# Substitutions in a minibinder against a Halomarina MoaD/ThiS family protein

Target, possibly one domain of the full protein: MSTRVGGMDAGATTTETTVGVGIELTGLSLVRAGVSRAQMALPEGATVVDAVDRLADKHGDPVRPALLSGSRLRQDTVALRRTREGWERVPGSEELAHGDRIRFQVSN

Starting binder, 78 residues: SRRYRRYLRILRKIKEFLRRSSNPVHRELYRYARRKERKLARALAGEEPLESDPREFVEVLREFLGPGNFEELLREAQ

Backbone model:
């Protein structure tokens, strides 16, 4: 005898969400990686470095050394997040939010 | 595909100019140009389609070389 609950339980479990992120590479970062832009979905909680790892998975070989040193951004590379006022520098460990636009470039 | 051949010729000339330079930035530009030249050559041979317009490759290089220097290289390559 099987009795199945016919309805969903109240209190609704939140759906697992992904974070939609736009990526742009400019200047020497673009030259090094060979990629100018990408759109990706990442698990909630993903960081800037996780976005680089996803980009590398898709585009291969030159991407990771172009942007990372080990598990961190290269010393000469900055990540900028788009804001209403312009661009703000964020660390590689920065957690991403849905709709974020991240630009990578070489800082002087 | 005559447009693609034109861009391939341009990429090859820029690549050779960059190969002769000892400038560290030009070394990185050379690697970029070589990678894109290979992709464009394969596309012309019908081996793999390009994922992006080859005009982009030339425009990236133009940005670093500067419009005046870029035009001079093109003139010398003809």
């Amino acid at each position: 005898m099987s009795t199945r609950v016919g309805g969903m339980d109240a209190g609704a479990t939140t759906t697992e969400t992904t974070v939609g992120v736009g990526i742009e590479l400019t200047g020497l970062s673009l030259v090094r990686a060979g990629v100018s832009r990408a759109q990706m979905a990442l698990p909630e909680g993903a960081t800037v470095v996780d976005a680089v790892d996803r980009l590398a998975d898709k585009h291969g070989d030159p991407v990771r050394p172009a942007l990372l040193s080990g598990s961190r951004l290269r010393q000469d590379t900055v990540a900028l997040r788009r804001t209403r006022e312009g661009w703000e520098r964020v660390p590689g460990s920065e957690e991403l939010a849905h709709g974020d636009r991240i630009r990578f470039q070489v800082s002087n | 595909s005559r447009r693609y051949r034109r861009y391939l010729r341009i990429l090859r000339k820029i690549k050779e100019f960059l190969r002769r330079s000892s400038n560290p930035v030009h070394r990185e530009l050379y690697r970029y140009a070589r990678r894109k030249e290979r992709k464009l050559a394969r596309a012309l041979a019908g081996e793999e389609p390009l994922e992006s317009d080859p005009r982009e490759f030339v425009e990236v290089l133009r940005e670093f070389l500067g419009p005046g220097n870029f035009e001079e290289l093109l003139r010398e390559a003809q």

The site centers on target Leu28, Leu30, Val31 and Arg32, all helical, flanked by loop residues Gly27 and Gly34. The binder meets it with Glu28, Leu29, Tyr32, Arg35 and Lys36 from helix 2, and Val60 and Phe64 from helix 3.

Structures and effects alike are computed, not measured: each outcome rests on a structure prediction model's interface score. Every mutant is built on and compared with the reference, the best design so far. Substitutions are always in the binder.

## 1. Phe57→Trp

This mutant is predicted to stabilize the complex and becomes the reference. Neither ring makes steady contact with the target from this helix 3 position, so the contacts leave the gain unexplained.

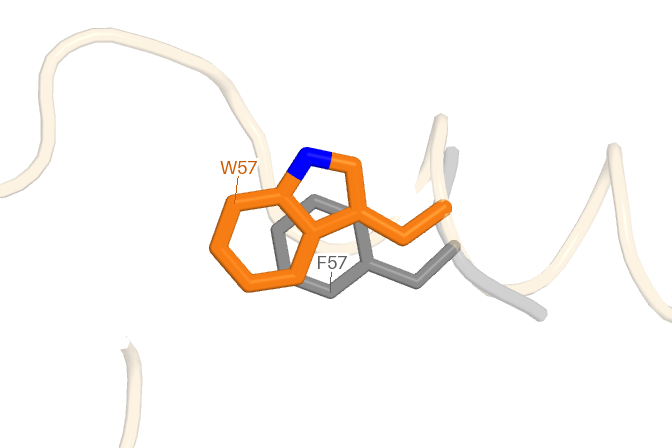
Phe57→Trp, with no target residue near enough to draw; close-ups show old side chains in gray, new ones in orange and target residues in blue. Each close-up shows one of several predicted models, with close polar atoms joined by dashes; the text goes by what most predictions agree on, which may be fewer bonds.

## 2. Glu28→Ile + Val60→Pro

The pair is far inferior by the score and is dropped. The model cannot place the binder with confidence. Glu28 lay against target Leu28 and formed a salt bridge with target Arg32, which isoleucine cannot do. Val60 rested on target Leu30, and proline there may distort helix 3. Either change could be responsible.

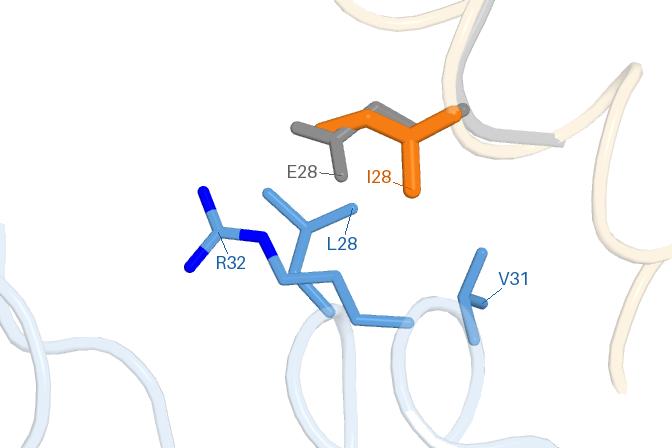
Glu28→Ile, overlaid on the earlier pose, with target Leu28, Val31 and Arg32.

## 3. Val25→His + Arg35→Tyr + Phe64→Leu

These substitutions are predicted to destabilize the complex severely, and no reliable pose emerges. In the reference, which stands, Val25 grazes target Leu28, while Arg35 hydrogen-bonds to the backbone of target Arg32 and leans on target Pro62. Phe64 covers target Gly27, Leu28 and Val31. Leucine may be too small for that patch, but the three effects cannot be separated.

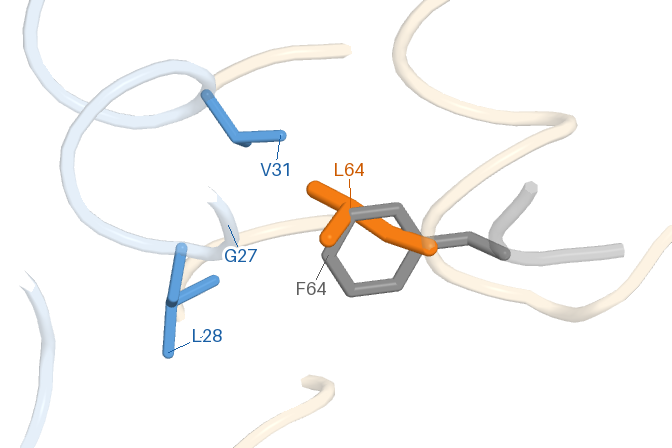
Phe64→Leu beside target Gly27, Leu28 and Val31.

## 4. Tyr32→Val

By the score this mutant is far inferior, and tyrosine stays. Its ring spans target Leu30, Val31 and Gly34; with valine, the binder's placement becomes uncertain. A short, branched side chain probably cannot cover that surface, and it also suits a helix less well.

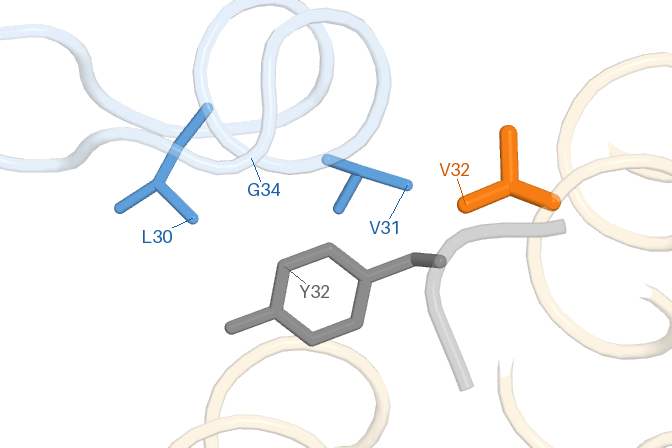
Tyr32→Val with target Leu30, Val31 and Gly34.

## 5. Arg35→Met + Gly66→Asp

Superior by the score, this mutant becomes the reference. Met35 gives up arginine's hydrogen bond to the backbone of target Arg32 and only brushes target Pro62, so that bond appears dispensable. Loop position 66 has no lasting target contact before or after. Less positive charge near target Arg32 might help, though neither substitution is isolated.

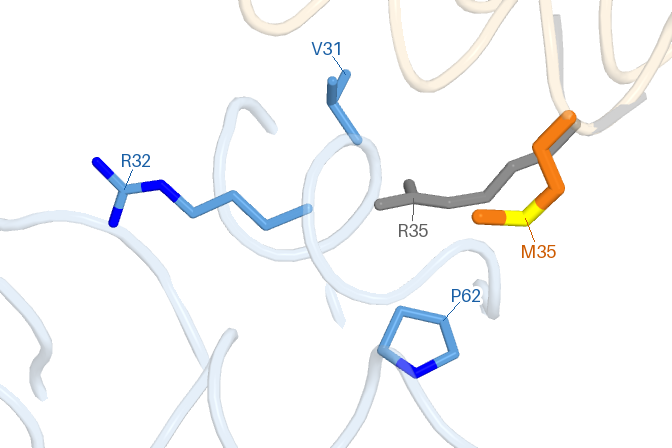
Arg35→Met near target Val31, Arg32 and Pro62.

## 6. Pro49→Val + Ser52→Glu + Arg55→Glu

The model predicts that this set stabilizes the complex, and all three are carried forward. Loop residue 49 and helix 3 residue 55 remain without steady contacts, while Glu52, in the loop, now just reaches target Gly34. Added negative charge may suit a site bearing arginine, but the contacts explain little.

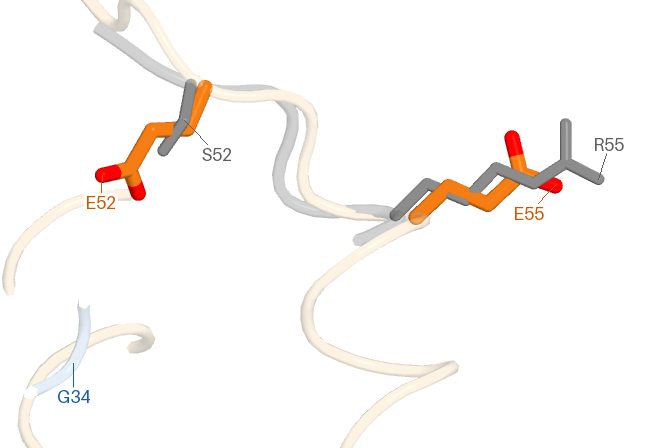
Ser52→Glu and Arg55→Glu with target Gly34.

## 7. Glu28→Leu + Lys36→Glu

A large destabilization is predicted, and the reference is unchanged. No dependable binding arrangement is found. Leucine cannot keep Glu28's salt bridge with target Arg32, and a glutamate side chain cannot donate the hydrogen bond that Lys36 makes to the backbone of target Gly34. The polar links at both ends of the helix 2 contact are removed together.

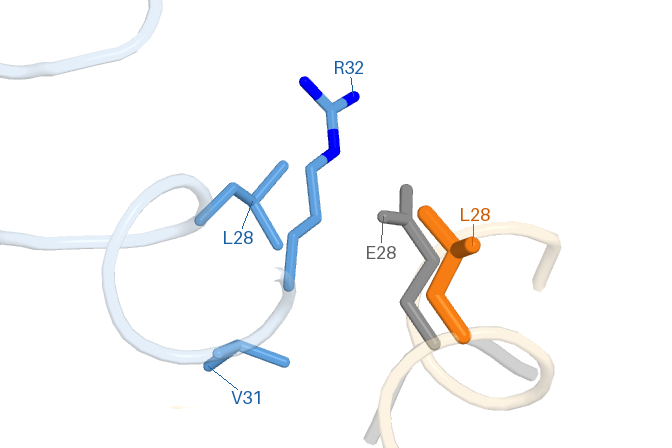
Glu28→Leu, superimposed on the earlier pose, with target Leu28, Val31 and Arg32.

## 8. Asn23→Lys + Arg31→Glu + Lys36→Gln

This mutant is inferior by the score and is not kept. Loop position 23 and helix 2 position 31 engage the target in neither form. Gln36 preserves the hydrogen bond to target Gly34, and binder Met35 settles against target Pro62, so no lost contact accounts for the decline.

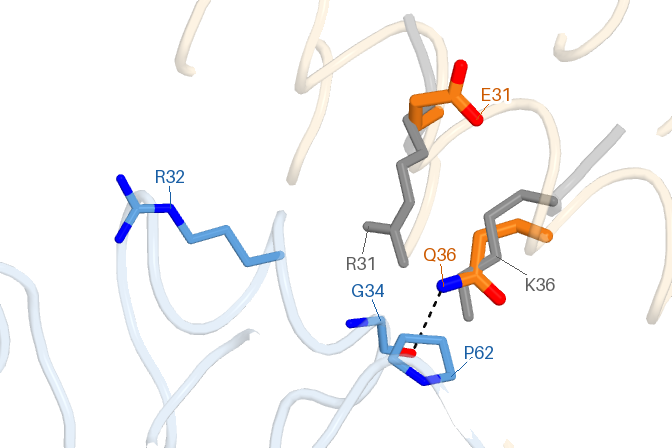
Lys36→Gln and Arg31→Glu with target Arg32, Gly34 and Pro62.

## 9. Met35→Leu + Leu44→Ile

These helix 2 changes are predicted to destabilize the complex and are discarded. Met35 lightly touched target Gly34 and Pro62, whereas leucine holds neither contact, perhaps for lack of reach. Position 44 has no steady contact either way, though isoleucine could affect the helix itself.

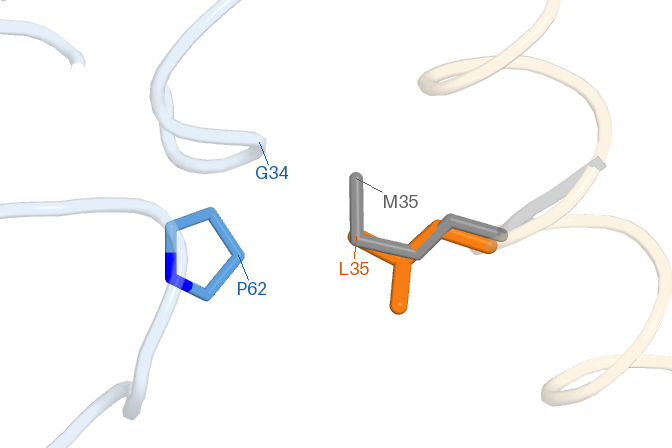
Met35→Leu with target Gly34 and Pro62.

## 10. Glu28→Arg + Lys36→Arg

The score rates this pair far inferior, so the reference holds. The pose is no longer well defined. Arg28 puts a positive charge where glutamate paired with target Arg32, which plausibly causes repulsion. Arg36 keeps lysine's charge but may fit differently against the backbone of target Gly34.

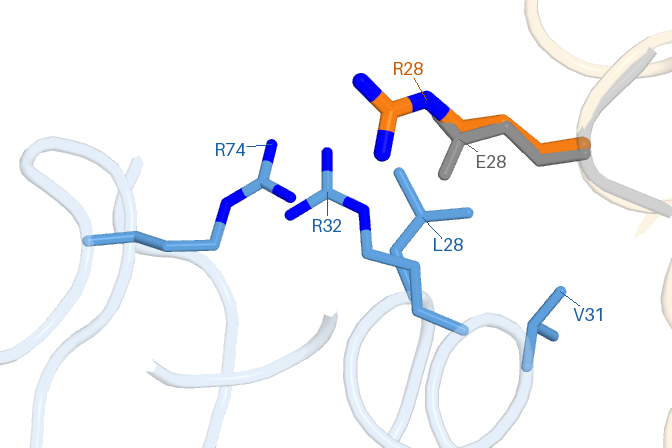
Glu28→Arg, laid onto the earlier pose, with target Leu28, Val31, Arg32 and Arg74.

## 11. Lys36→Gln

Alone, this substitution is predicted to destabilize the complex, and lysine is retained. As in mutant 8, the hydrogen bond to target Gly34 survives and binder Met35 gains contact with target Pro62. Glutamine could therefore account for that earlier decline by itself. Lysine's longer, charged side chain may be the better partner for a backbone carbonyl.

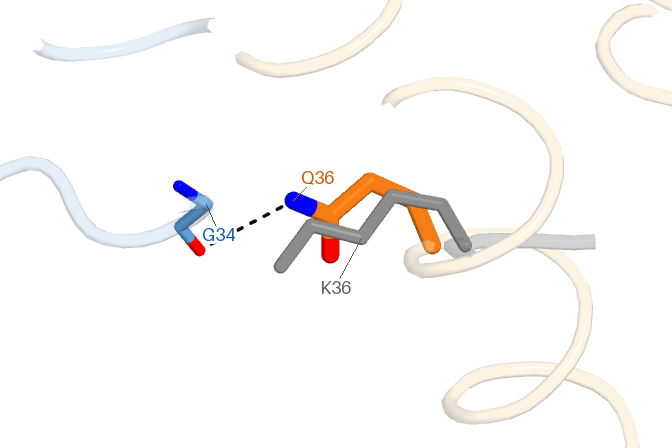
Lys36→Gln beside target Gly34.

## 12. Arg38→Gly

Predicted stability is essentially unchanged, and the reference keeps Arg38. Neither residue contacts the target consistently. Glycine usually weakens a helix, but no cost shows at this point in helix 2.

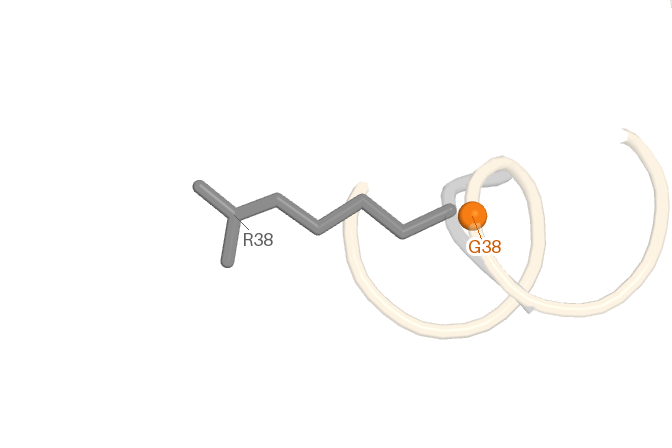
Arg38→Gly, with no target residue close enough to draw.

## 13. Phe64→Tyr

Tyrosine is inferior by the score, so Phe64 remains. The new ring still lies on target Gly27 and Leu28 and adds a hydrogen bond to the Leu28 backbone, but it loses target Val31. Nonpolar coverage seems to be worth more here than an extra polar bond.

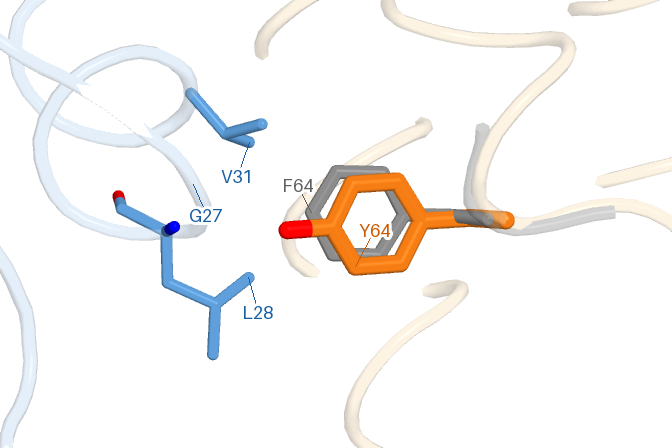
Phe64→Tyr against target Gly27, Leu28 and Val31.

## 14. Leu61→Phe + Asn69→Val

Together these are predicted to stabilize the complex, giving a new reference. Neither position 61 in helix 3 nor position 69 in helix 4 has a steady target contact, before or after. The more hydrophobic side chains might improve the binder's own packing, but the interface offers no explanation.

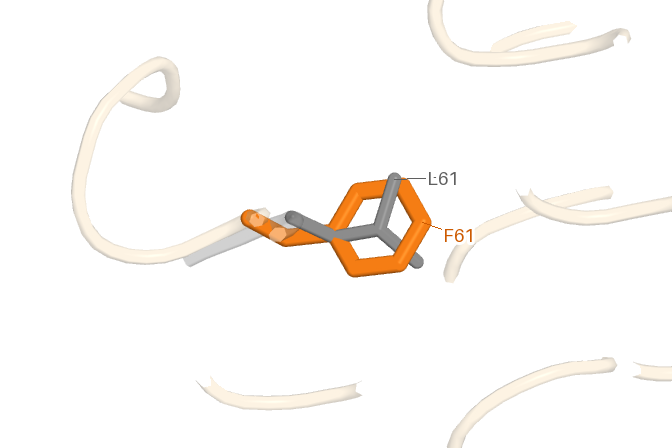
Leu61→Phe, with no target residue within drawing range.

## 15. Tyr32→Leu + Lys36→Ser

This mutant is predicted to destabilize the complex greatly and is set aside. Leu32 still meets target Leu30, Val31 and Gly34, but the short Ser36 loses the Gly34 hydrogen bond. The binder shifts, and its Glu28 parts from target Arg32.

New contacts fail to compensate: binder Lys39 bonds to the backbone of target Gly34, binder Glu51 pairs with target Lys58, and binder Glu52 rests on target Val35. Tyr32, Lys36 or both probably help fix the original pose.

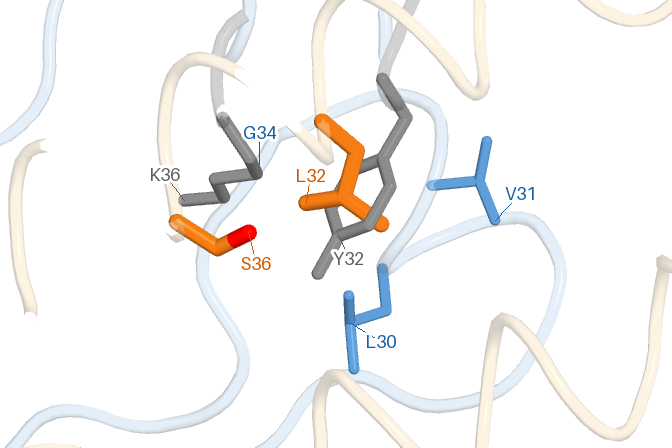
Tyr32→Leu and Lys36→Ser with target Leu30, Val31 and Gly34.

## 16. Tyr32→Met + Lys36→Leu + Glu63→Tyr

Far inferior by the score, this combination leaves the reference in place. The model settles on no trustworthy pose. Methionine lacks the flat ring that covered target Leu30, Val31 and Gly34, and leucine's side chain cannot hydrogen-bond to Gly34. Tyr63 adds bulk in helix 3 where glutamate only skimmed target Gly27. Any of these may contribute.

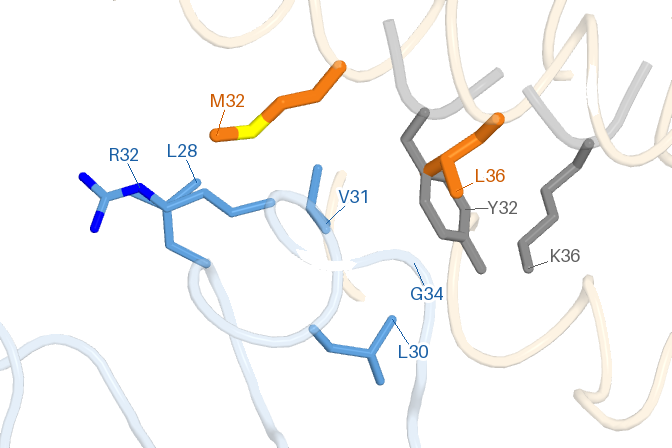
Tyr32→Met and Lys36→Leu with target Leu28, Leu30, Val31, Arg32 and Gly34.

## 17. Arg34→Lys

The score is about level, and the substitution is not adopted. It preserves the charge at a helix 2 position where neither side chain stays in contact with the target.

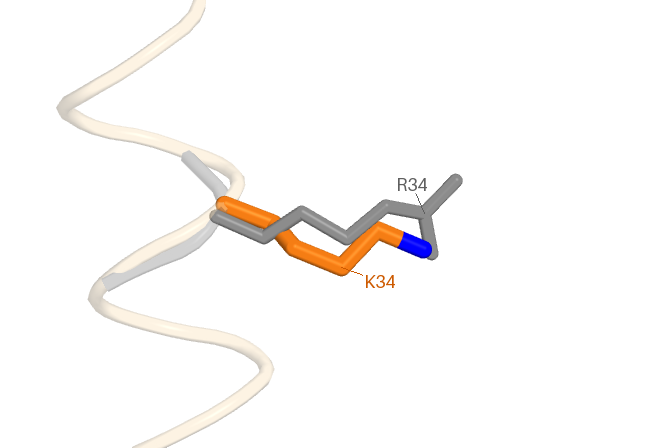
Arg34→Lys, with no target residue near enough to show.

## The best design and what the target favors

Mutant 14 is the best overall, far superior to the start by the score, with a confidently predicted interface. It carries Arg35→Met + Pro49→Val + Ser52→Glu + Arg55→Glu + Phe57→Trp + Leu61→Phe + Gly66→Asp + Asn69→Val.

Its sequence: SRRYRRYLRILRKIKEFLRRSSNPVHRELYRYARMKERKLARALAGEEVLEEDPEEWVEVFREFLDPGVFEELLREAQ

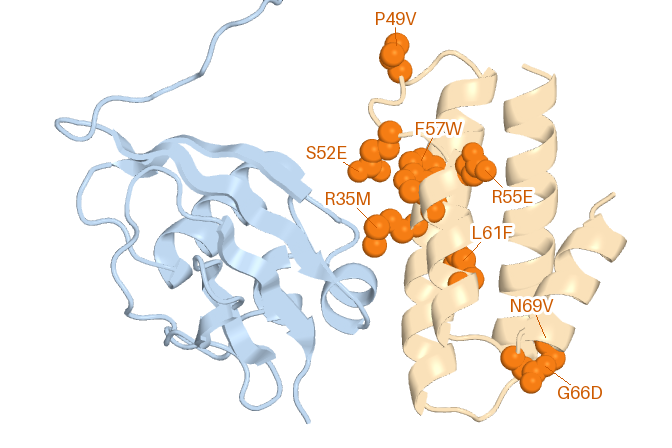
The whole final complex, with the target pale blue, the binder pale orange and side chains that differ from the start as orange spheres.

The predictions favor a nonpolar center on the binder: Tyr32 over target Leu30, Val31 and Gly34, and Phe64 over target Gly27, Leu28 and Val31. Binder Leu29 and Val60 fill in against target Val31 and Leu30, respectively, though neither was tested alone.

Around that center, they favor an acid at binder position 28 for target Arg32, lysine at 36 for the backbone of target Gly34, and a flexible methionine at 35, which also touches Gly34. Glu28 was only replaced alongside other changes, so its role is inferred. In the final model, the binder's unchanged Glu56 also forms a salt bridge with target Arg37.

The predictions argue against shrinking Tyr32, adding a hydroxyl to Phe64, replacing Lys36 or removing the charge of Glu28. Most retained substitutions make no steady target contact, so the favored approach is to preserve the central contacts and vary the positions around them.